# A Nanobody Against Citrate Lyase Acyl Carrier Protein

How does a binder grip a surface where greasy side chains lie beside charged ones? Covering hydrocarbon pays, but taking water away from a charge has a price. That is the problem posed by this largely helical site on the citrate lyase acyl carrier protein from Actinomycetes.

Here is the target: MRIEVDAVAGTLESSDALVRVSPAEELRIEVTSTVEAQFGAEIRRTVAEQLDRLGVTEGLISVQDKGALDFVIRARVQGAVLRGAQARPDWRKL

And here is our starting nanobody: EVQLVESGGRLVRTGGSLRLSCAASGFTFSDFKMGWFRQAPGKEREVVAAISKDGIKKTHASFVKGRFTISRDNAKNTVYLQMNSLKPEDTAVYYCAAYGYKDKDKFDYVIYWGQGTQVTVSS

Predicted complex (target, then binder):
Amino acid sequence: MRIEVDAVAGTLESSDALVRVSPAEELRIEVTSTVEAQFGAEIRRTVAEQLDRLGVTEGLISVQDKGALDFVIRARVQGAVLRGAQARPDWRKL
Amino acid sequence: EVQLVESGGRLVRTGGSLRLSCAASGFTFSDFKMGWFRQAPGKEREVVAAISKDGIKKTHASFVKGRFTISRDNAKNTVYLQMNSLKPEDTAVYYCAAYGYKDKDKFDYVIYWGQGTQVTVSS
């Protein structure tokens, strides 16, 4: 799946995450988090795993986490990617 | 007009027990994961427990370590938090949260919040 336009999902509210995706020729993942010192590596792994499941190999993915649960982060990444790719969800992978 | 209404918060002694309830309306309750969060003054809101749609998979924060148990009754559209062996450190406003997709296209993931209920644990 290819990110074709800028898109966002989520909010900066407590216990949520804001995910932005942009077209780029290589895959870059940027994460900031209110719990980054404790969980930053786990958050980055969660984001990378979700991008792999969605088949994203190129793009800039920016995640601003406010202490979201991992399934919230996964849902926001999916929402942003699908919007940026202008694509329908693949229910078999989701 | 989604509503999550917490109840049961009150003043209790250290070592006491309390059960919180959260009554839900305005959405299909059984399609949503549920959670309990807490926020003490000057601290960030933190997860206490979460429960799957069918009530089978539960997770609890390590700081509650067997003292708190989340449960749900999908027939009553209610999620509960049983709180045992309460400590002064558990003093906080407790919030109920619901997570799910707003509609069937699974495009809009939403988080609904309750207004909170105060739990105060005295020495």

All structures and binding effects are computed rather than measured, so they may be mistaken. Numbering runs sequentially along each chain, without an antibody scheme. We compare each mutant with the parent sequence, meaning the best design so far.

## 1. Asp108 to Tyr

We begin in the binder's CDR3 loop, where tyrosine replaces Asp108, the salt-bridge partner of target Arg83. Next to the parent sequence, this mutant is predicted to bind far worse. It has no reliable pose, perhaps because of the lost charge or a disturbed loop.

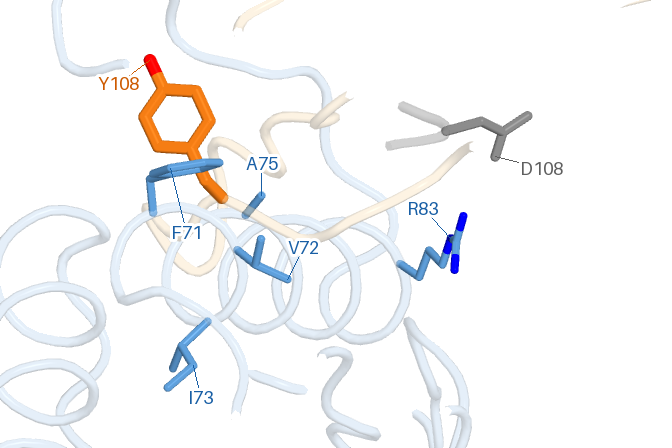
Asp108 to Tyr on the parent's pose, with the old side chain gray, the new one orange, and target residues, including Arg83, blue. Each close-up shows one of several predicted models, with close polar atoms joined by dashes; the text follows the consensus of the predictions, so the two can differ.

## 2. Tyr101 to Asn

Tyr101 in CDR3 hydrogen-bonds to target Gln78. With asparagine there, predicted affinity declines sharply. No convincing complex emerges. Asparagine can form hydrogen bonds too, but probably lacks the reach.

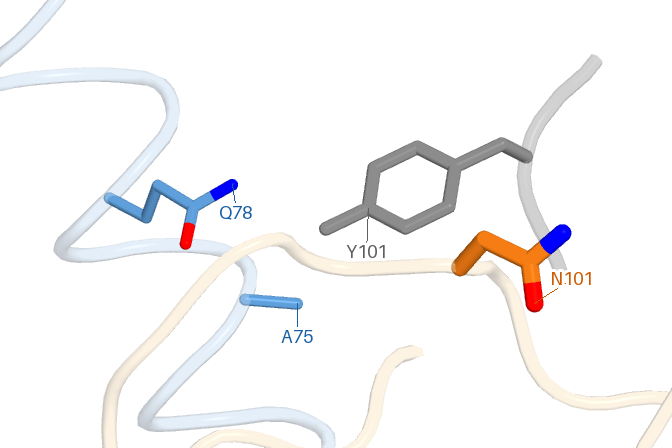
Tyr101 to Asn on the parent's pose, beside target Ala75 and Gln78.

## 3. Tyr109 to Gly

Glycine replaces CDR3's Tyr109, which rests against target Val72 and Ala75 and makes a backbone hydrogen bond to Arg76. The replacement is modelled as highly unfavorable. The binder's placement becomes uncertain, plausibly because glycine removes the ring and loosens the loop.

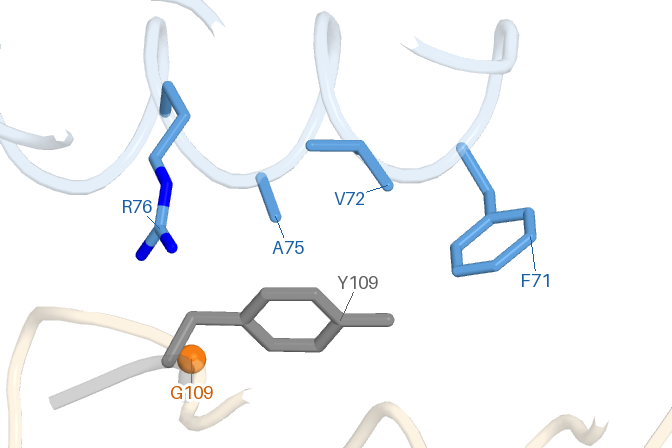
Tyr109 to Gly, with target Phe71, Val72, Ala75 and Arg76.

## 4. Phe107 to Pro

Phe107, also in CDR3, lies against target Leu82 and Arg83. For proline here, the computed result is much weaker binding. There is no dependable pose, and both the missing aromatic surface and the constrained backbone could contribute.

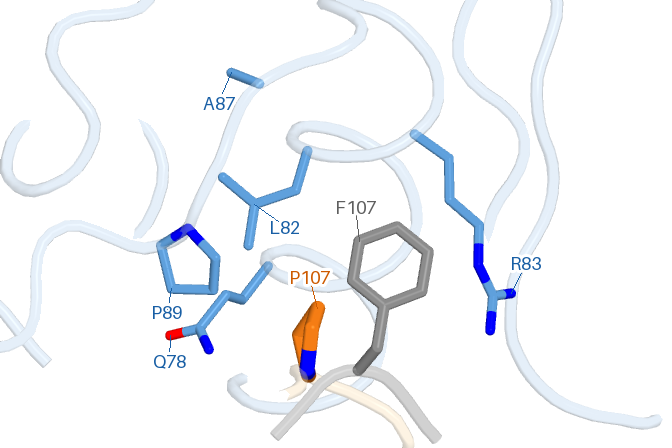
Phe107 to Pro on the parent's pose, near target Leu82 and Arg83.

## 5. Ala50 to Tyr

Over in CDR2, tyrosine replaces Ala50, which only grazes target Leu69. The prediction calls this far better. Tyr50 presses against target Leu69 and Phe71, apparently filling a hydrophobic space that a methyl group leaves open. We carry it forward.

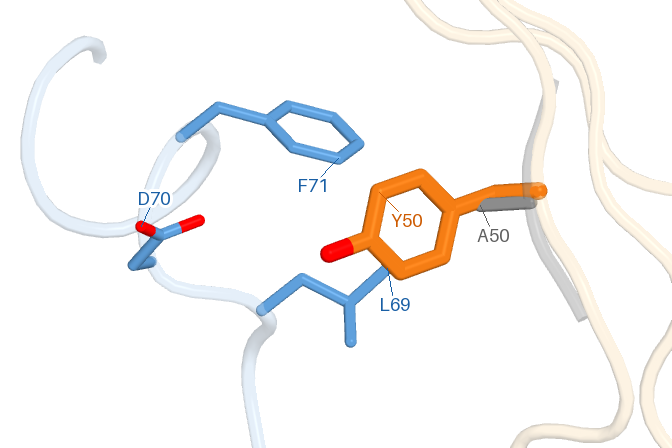
Ala50 to Tyr, with target Leu69, Asp70 and Phe71.

## 6. Tyr109 to Trp

Now binder Tyr109, in contact with target Val72, Ala75 and Arg76, becomes tryptophan. Note that this improves predicted affinity. Trp109 keeps those contacts and adds packing against Phe71 and Arg76. Elsewhere, binder Tyr101 and Lys104 meet target Trp91, and binder Lys106 gains a backbone hydrogen bond to target Arg83. The broader ring may help seat the whole loop. Trp109 joins Tyr50 in the parent sequence.

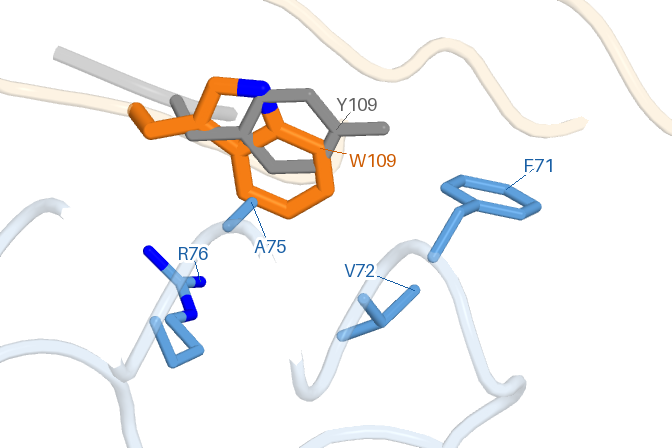
Tyr109 to Trp, with target Phe71, Val72, Ala75 and Arg76.

## 7. Ile111 to Leu

CDR3's Ile111, which leans on target Asp16, becomes its isomer leucine. Compared with the parent sequence, this mutant is expected to bind far worse. Leucine merely brushes target Ser15 and Arg76, while binder Phe107 trades target Trp91 for Arg88. Where the side chain branches seems to matter.

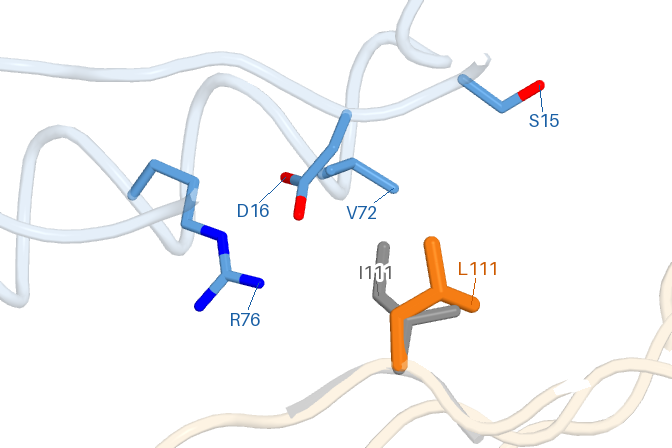
Ile111 to Leu, near target Ser15, Asp16 and Arg76.

## 8. Trp109 to Pro

Binder Trp109 covers target Phe71, Val72, Ala75 and Arg76. With proline in its place, modelled affinity falls steeply. No trustworthy pose remains. Proline has neither a broad face nor a backbone NH, and either absence could be responsible.

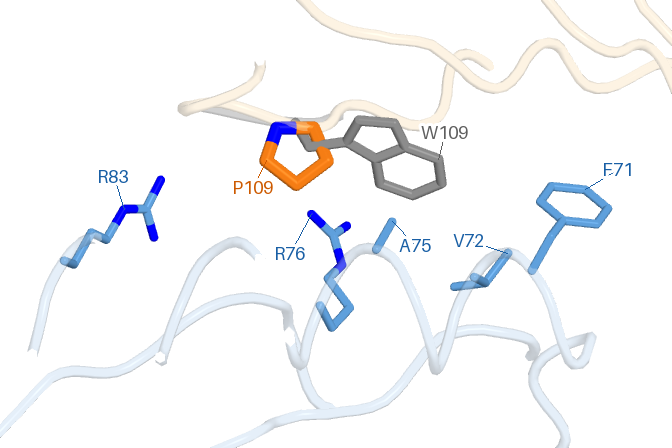
Trp109 to Pro, near target Phe71, Val72, Ala75 and Arg76.

## 9. Lys33 to Arg

In CDR1, arginine replaces Lys33, which lies against target Phe71. The replacement has essentially no predicted effect. Arginine touches the same ring, suggesting that either long, flexible cation will serve. The parent sequence keeps lysine.

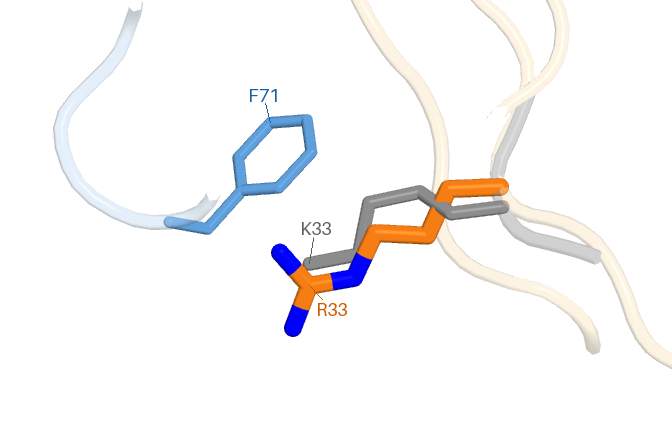
Lys33 to Arg, beside target Phe71.

## 10. Trp109 to Ile

Isoleucine now takes the place of binder Trp109, over target Phe71, Val72, Ala75 and Arg76. Computed binding is much weaker. The backbone bond to Arg76 survives, but packing shrinks to Val72 and Ala75. Binder Tyr101 loses its hydrogen bond to target Gln78, and binder Lys106 and Phe107 lose theirs to target Arg83. Binder Asp108 gains salt bridges to target Arg76 and Arg83, but these apparently cannot compensate.

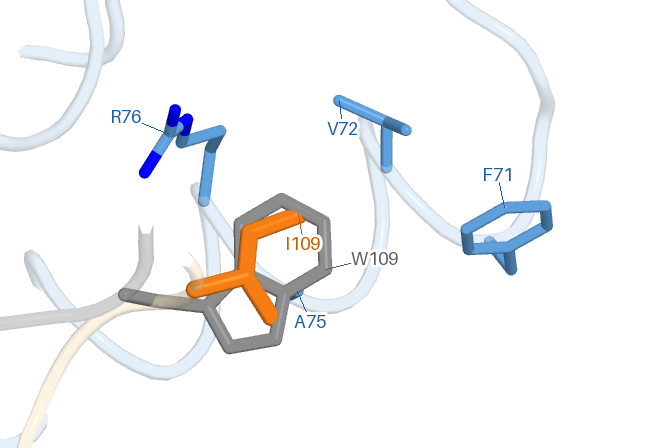
Trp109 to Ile, with target Phe71, Val72, Ala75 and Arg76.

## 11. Lys33 to Tyr

Binder Lys33, touching target Phe71, becomes tyrosine. The predicted verdict is far worse. Tyrosine still meets Phe71, so the contacts don't explain the drop. Positive charge or flexibility may matter.

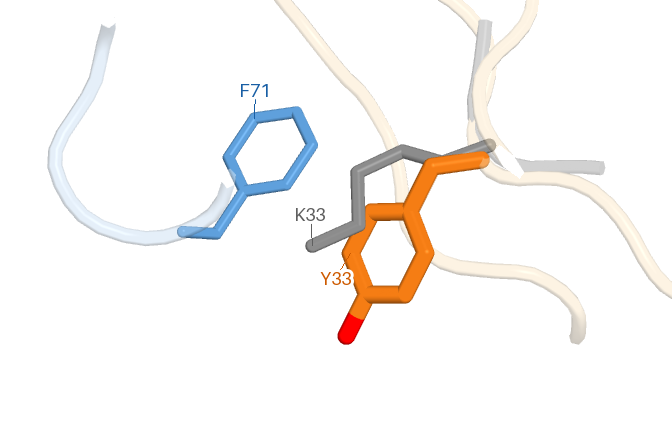
Lys33 to Tyr, beside target Phe71.

## 12. Asp108 to Gly

Glycine replaces binder Asp108, which in the current parent sequence only skims target Arg83. This greatly weakens predicted affinity. Glycine makes no lasting contact, and binder Lys106 loses its backbone bond to Arg83. Recalling the tyrosine mutant, we might infer that aspartate supports the loop's shape.

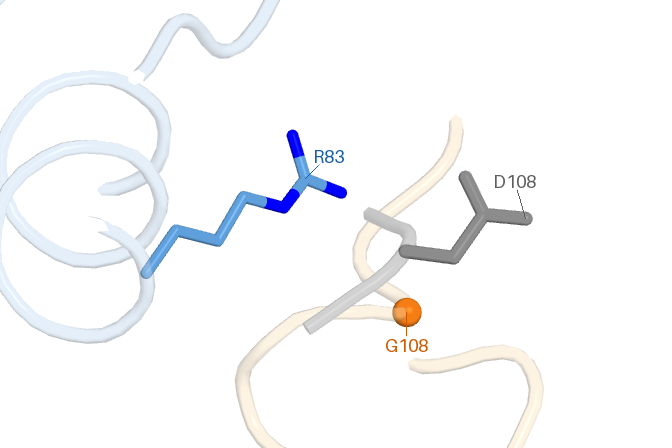
Asp108 to Gly, beside target Arg83.

## 13. Tyr101 to Ile

Binder Tyr101, now bonding to target Gln78 and touching Trp91, becomes isoleucine. Against the parent sequence, the mutant is predicted to bind worse. It retains the Trp91 contact but has no hydroxyl for Gln78, which is the likely cost.

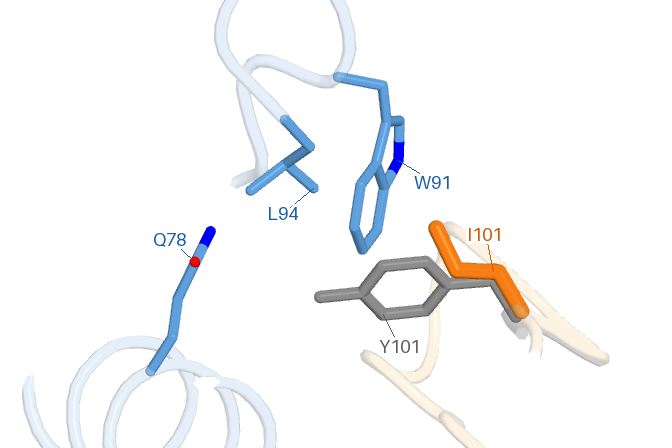
Tyr101 to Ile, with target Gln78, Trp91 and Leu94.

## 14. Phe107 to Val

Binder Phe107 now nestles among target Leu82, Arg83, Pro89 and Trp91, with a backbone hydrogen bond to Arg83. For the valine mutant, expected affinity declines. Valine reaches only Pro89, and neighboring binder residues lose contacts with Trp91 and Arg83. Binder Phe37 picks up target Ser15, and Asp108 bridges to target Arg83, but valine seems too small to hold this patch.

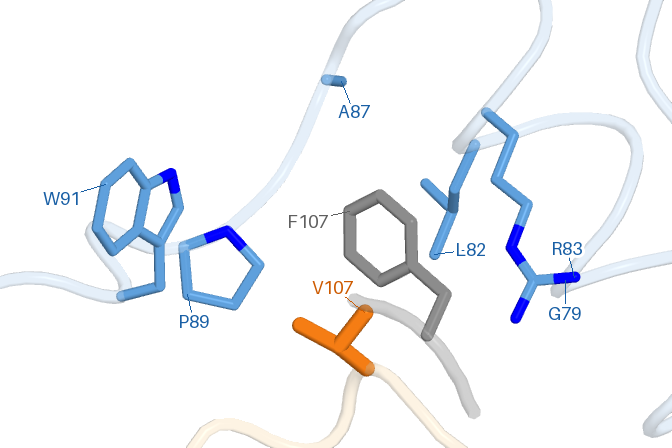
Phe107 to Val, near target Leu82, Arg83, Pro89 and Trp91.

## 15. Phe107 to Gly

Glycine replaces the same Phe107, amid target Leu82, Arg83, Pro89 and Trp91. This is modelled as strongly unfavorable. No credible pose appears, presumably because even valine's limited packing is gone and the backbone is freer.

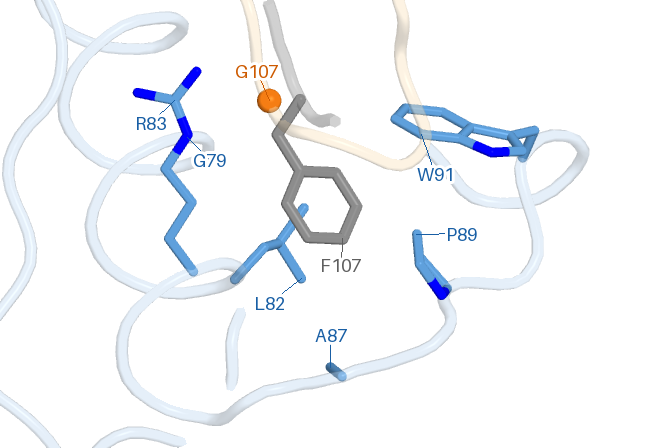
Phe107 to Gly on the parent's pose, near target Leu82, Arg83, Pro89 and Trp91.

## 16. Ile111 to Met

Binder Ile111, against target Asp16, becomes methionine. The computation gives weaker binding. Methionine touches both Ser15 and Asp16 on the target, so lost contact is no explanation. As with leucine, the issue may be giving up isoleucine's branch next to the backbone.

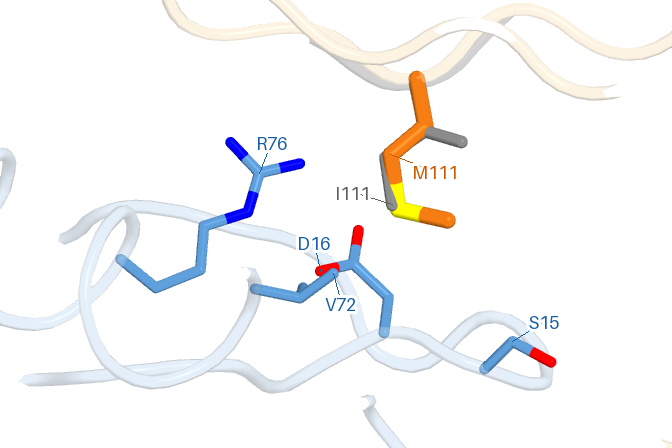
Ile111 to Met, near target Ser15 and Asp16.

## 17. Tyr50 to Glu

Glutamate replaces binder Tyr50, which covers target Leu69 and Phe71. The prediction comes out worse. Glu50 finds no steady partner, and the pose shifts. Binder Lys33, Val47 and Tyr99 release target Phe71, Leu69 and Val72, respectively, while binder Phe37, Lys53 and Tyr101 find target Phe71, Trp91 and Leu94. A charge probably suits this greasy patch poorly.

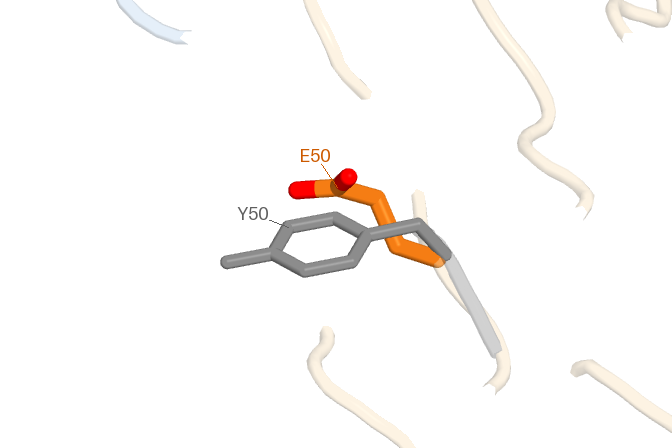
Tyr50 to Glu, with the parent laid onto the new pose and no target residue near enough to draw.

## 18. Tyr50 to Arg

Binder Tyr50, on target Leu69 and Phe71, becomes arginine. This sharply weakens predicted affinity, and no reliable pose is found. The patch appears to prefer a neutral ring to either charge.

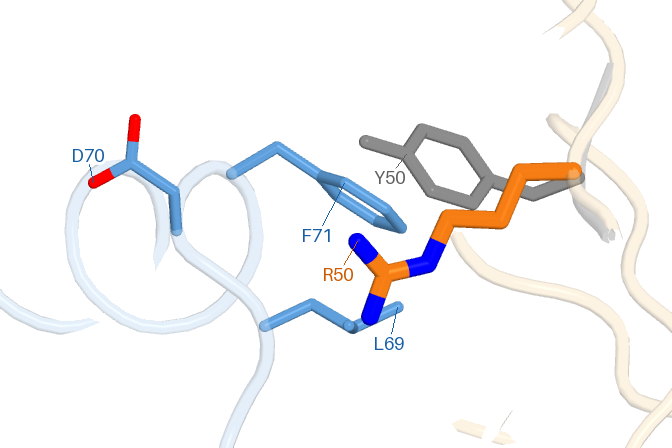
Tyr50 to Arg on the parent's pose, with target Leu69, Asp70 and Phe71.

## What this target wants

The best design overall carries two replacements, Ala50 to Tyr and Tyr109 to Trp. It is predicted to bind far better than the start, with moderate confidence in its modelled interface.

Here is its sequence: EVQLVESGGRLVRTGGSLRLSCAASGFTFSDFKMGWFRQAPGKEREVVAYISKDGIKKTHASFVKGRFTISRDNAKNTVYLQMNSLKPEDTAVYYCAAYGYKDKDKFDWVIYWGQGTQVTVSS

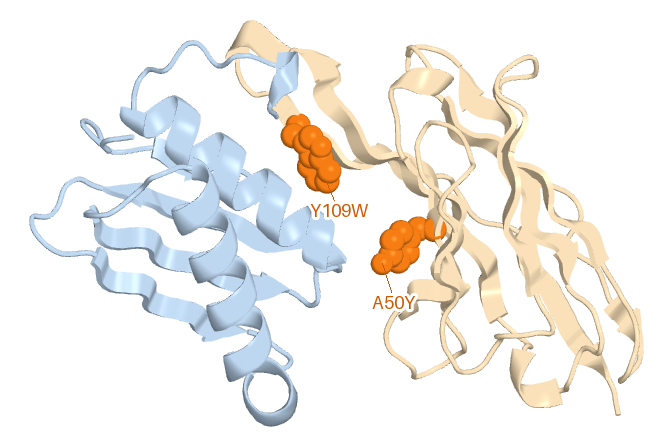
The final complex, with the target pale blue, the binder pale orange, and the changed side chains, Tyr50 and Trp109, as orange spheres.

The predictions favor aromatic side chains spread across the target's hydrophobic surface. They prefer binder Tyr50 over target Leu69 and Phe71, binder Trp109 along the helix from Phe71 to Arg76, and binder Phe107 among Leu82, Arg83, Pro89 and Trp91. Binder Tyr101 supplies both a ring for target Trp91 and a hydrogen bond for Gln78. Binder Val47, Tyr99, Lys104, Lys106 and Trp113 also make contact, but their preferences are untested.

Around that core, the predictions favor isoleucine at binder position 111, aspartate at 108, and lysine or arginine at 33. They disfavor charge at 50, smaller side chains in place of the tested CDR3 rings, and glycine or proline wherever tried. And rings must be well placed, since tyrosine at 33 or 108 is predicted to cost a great deal.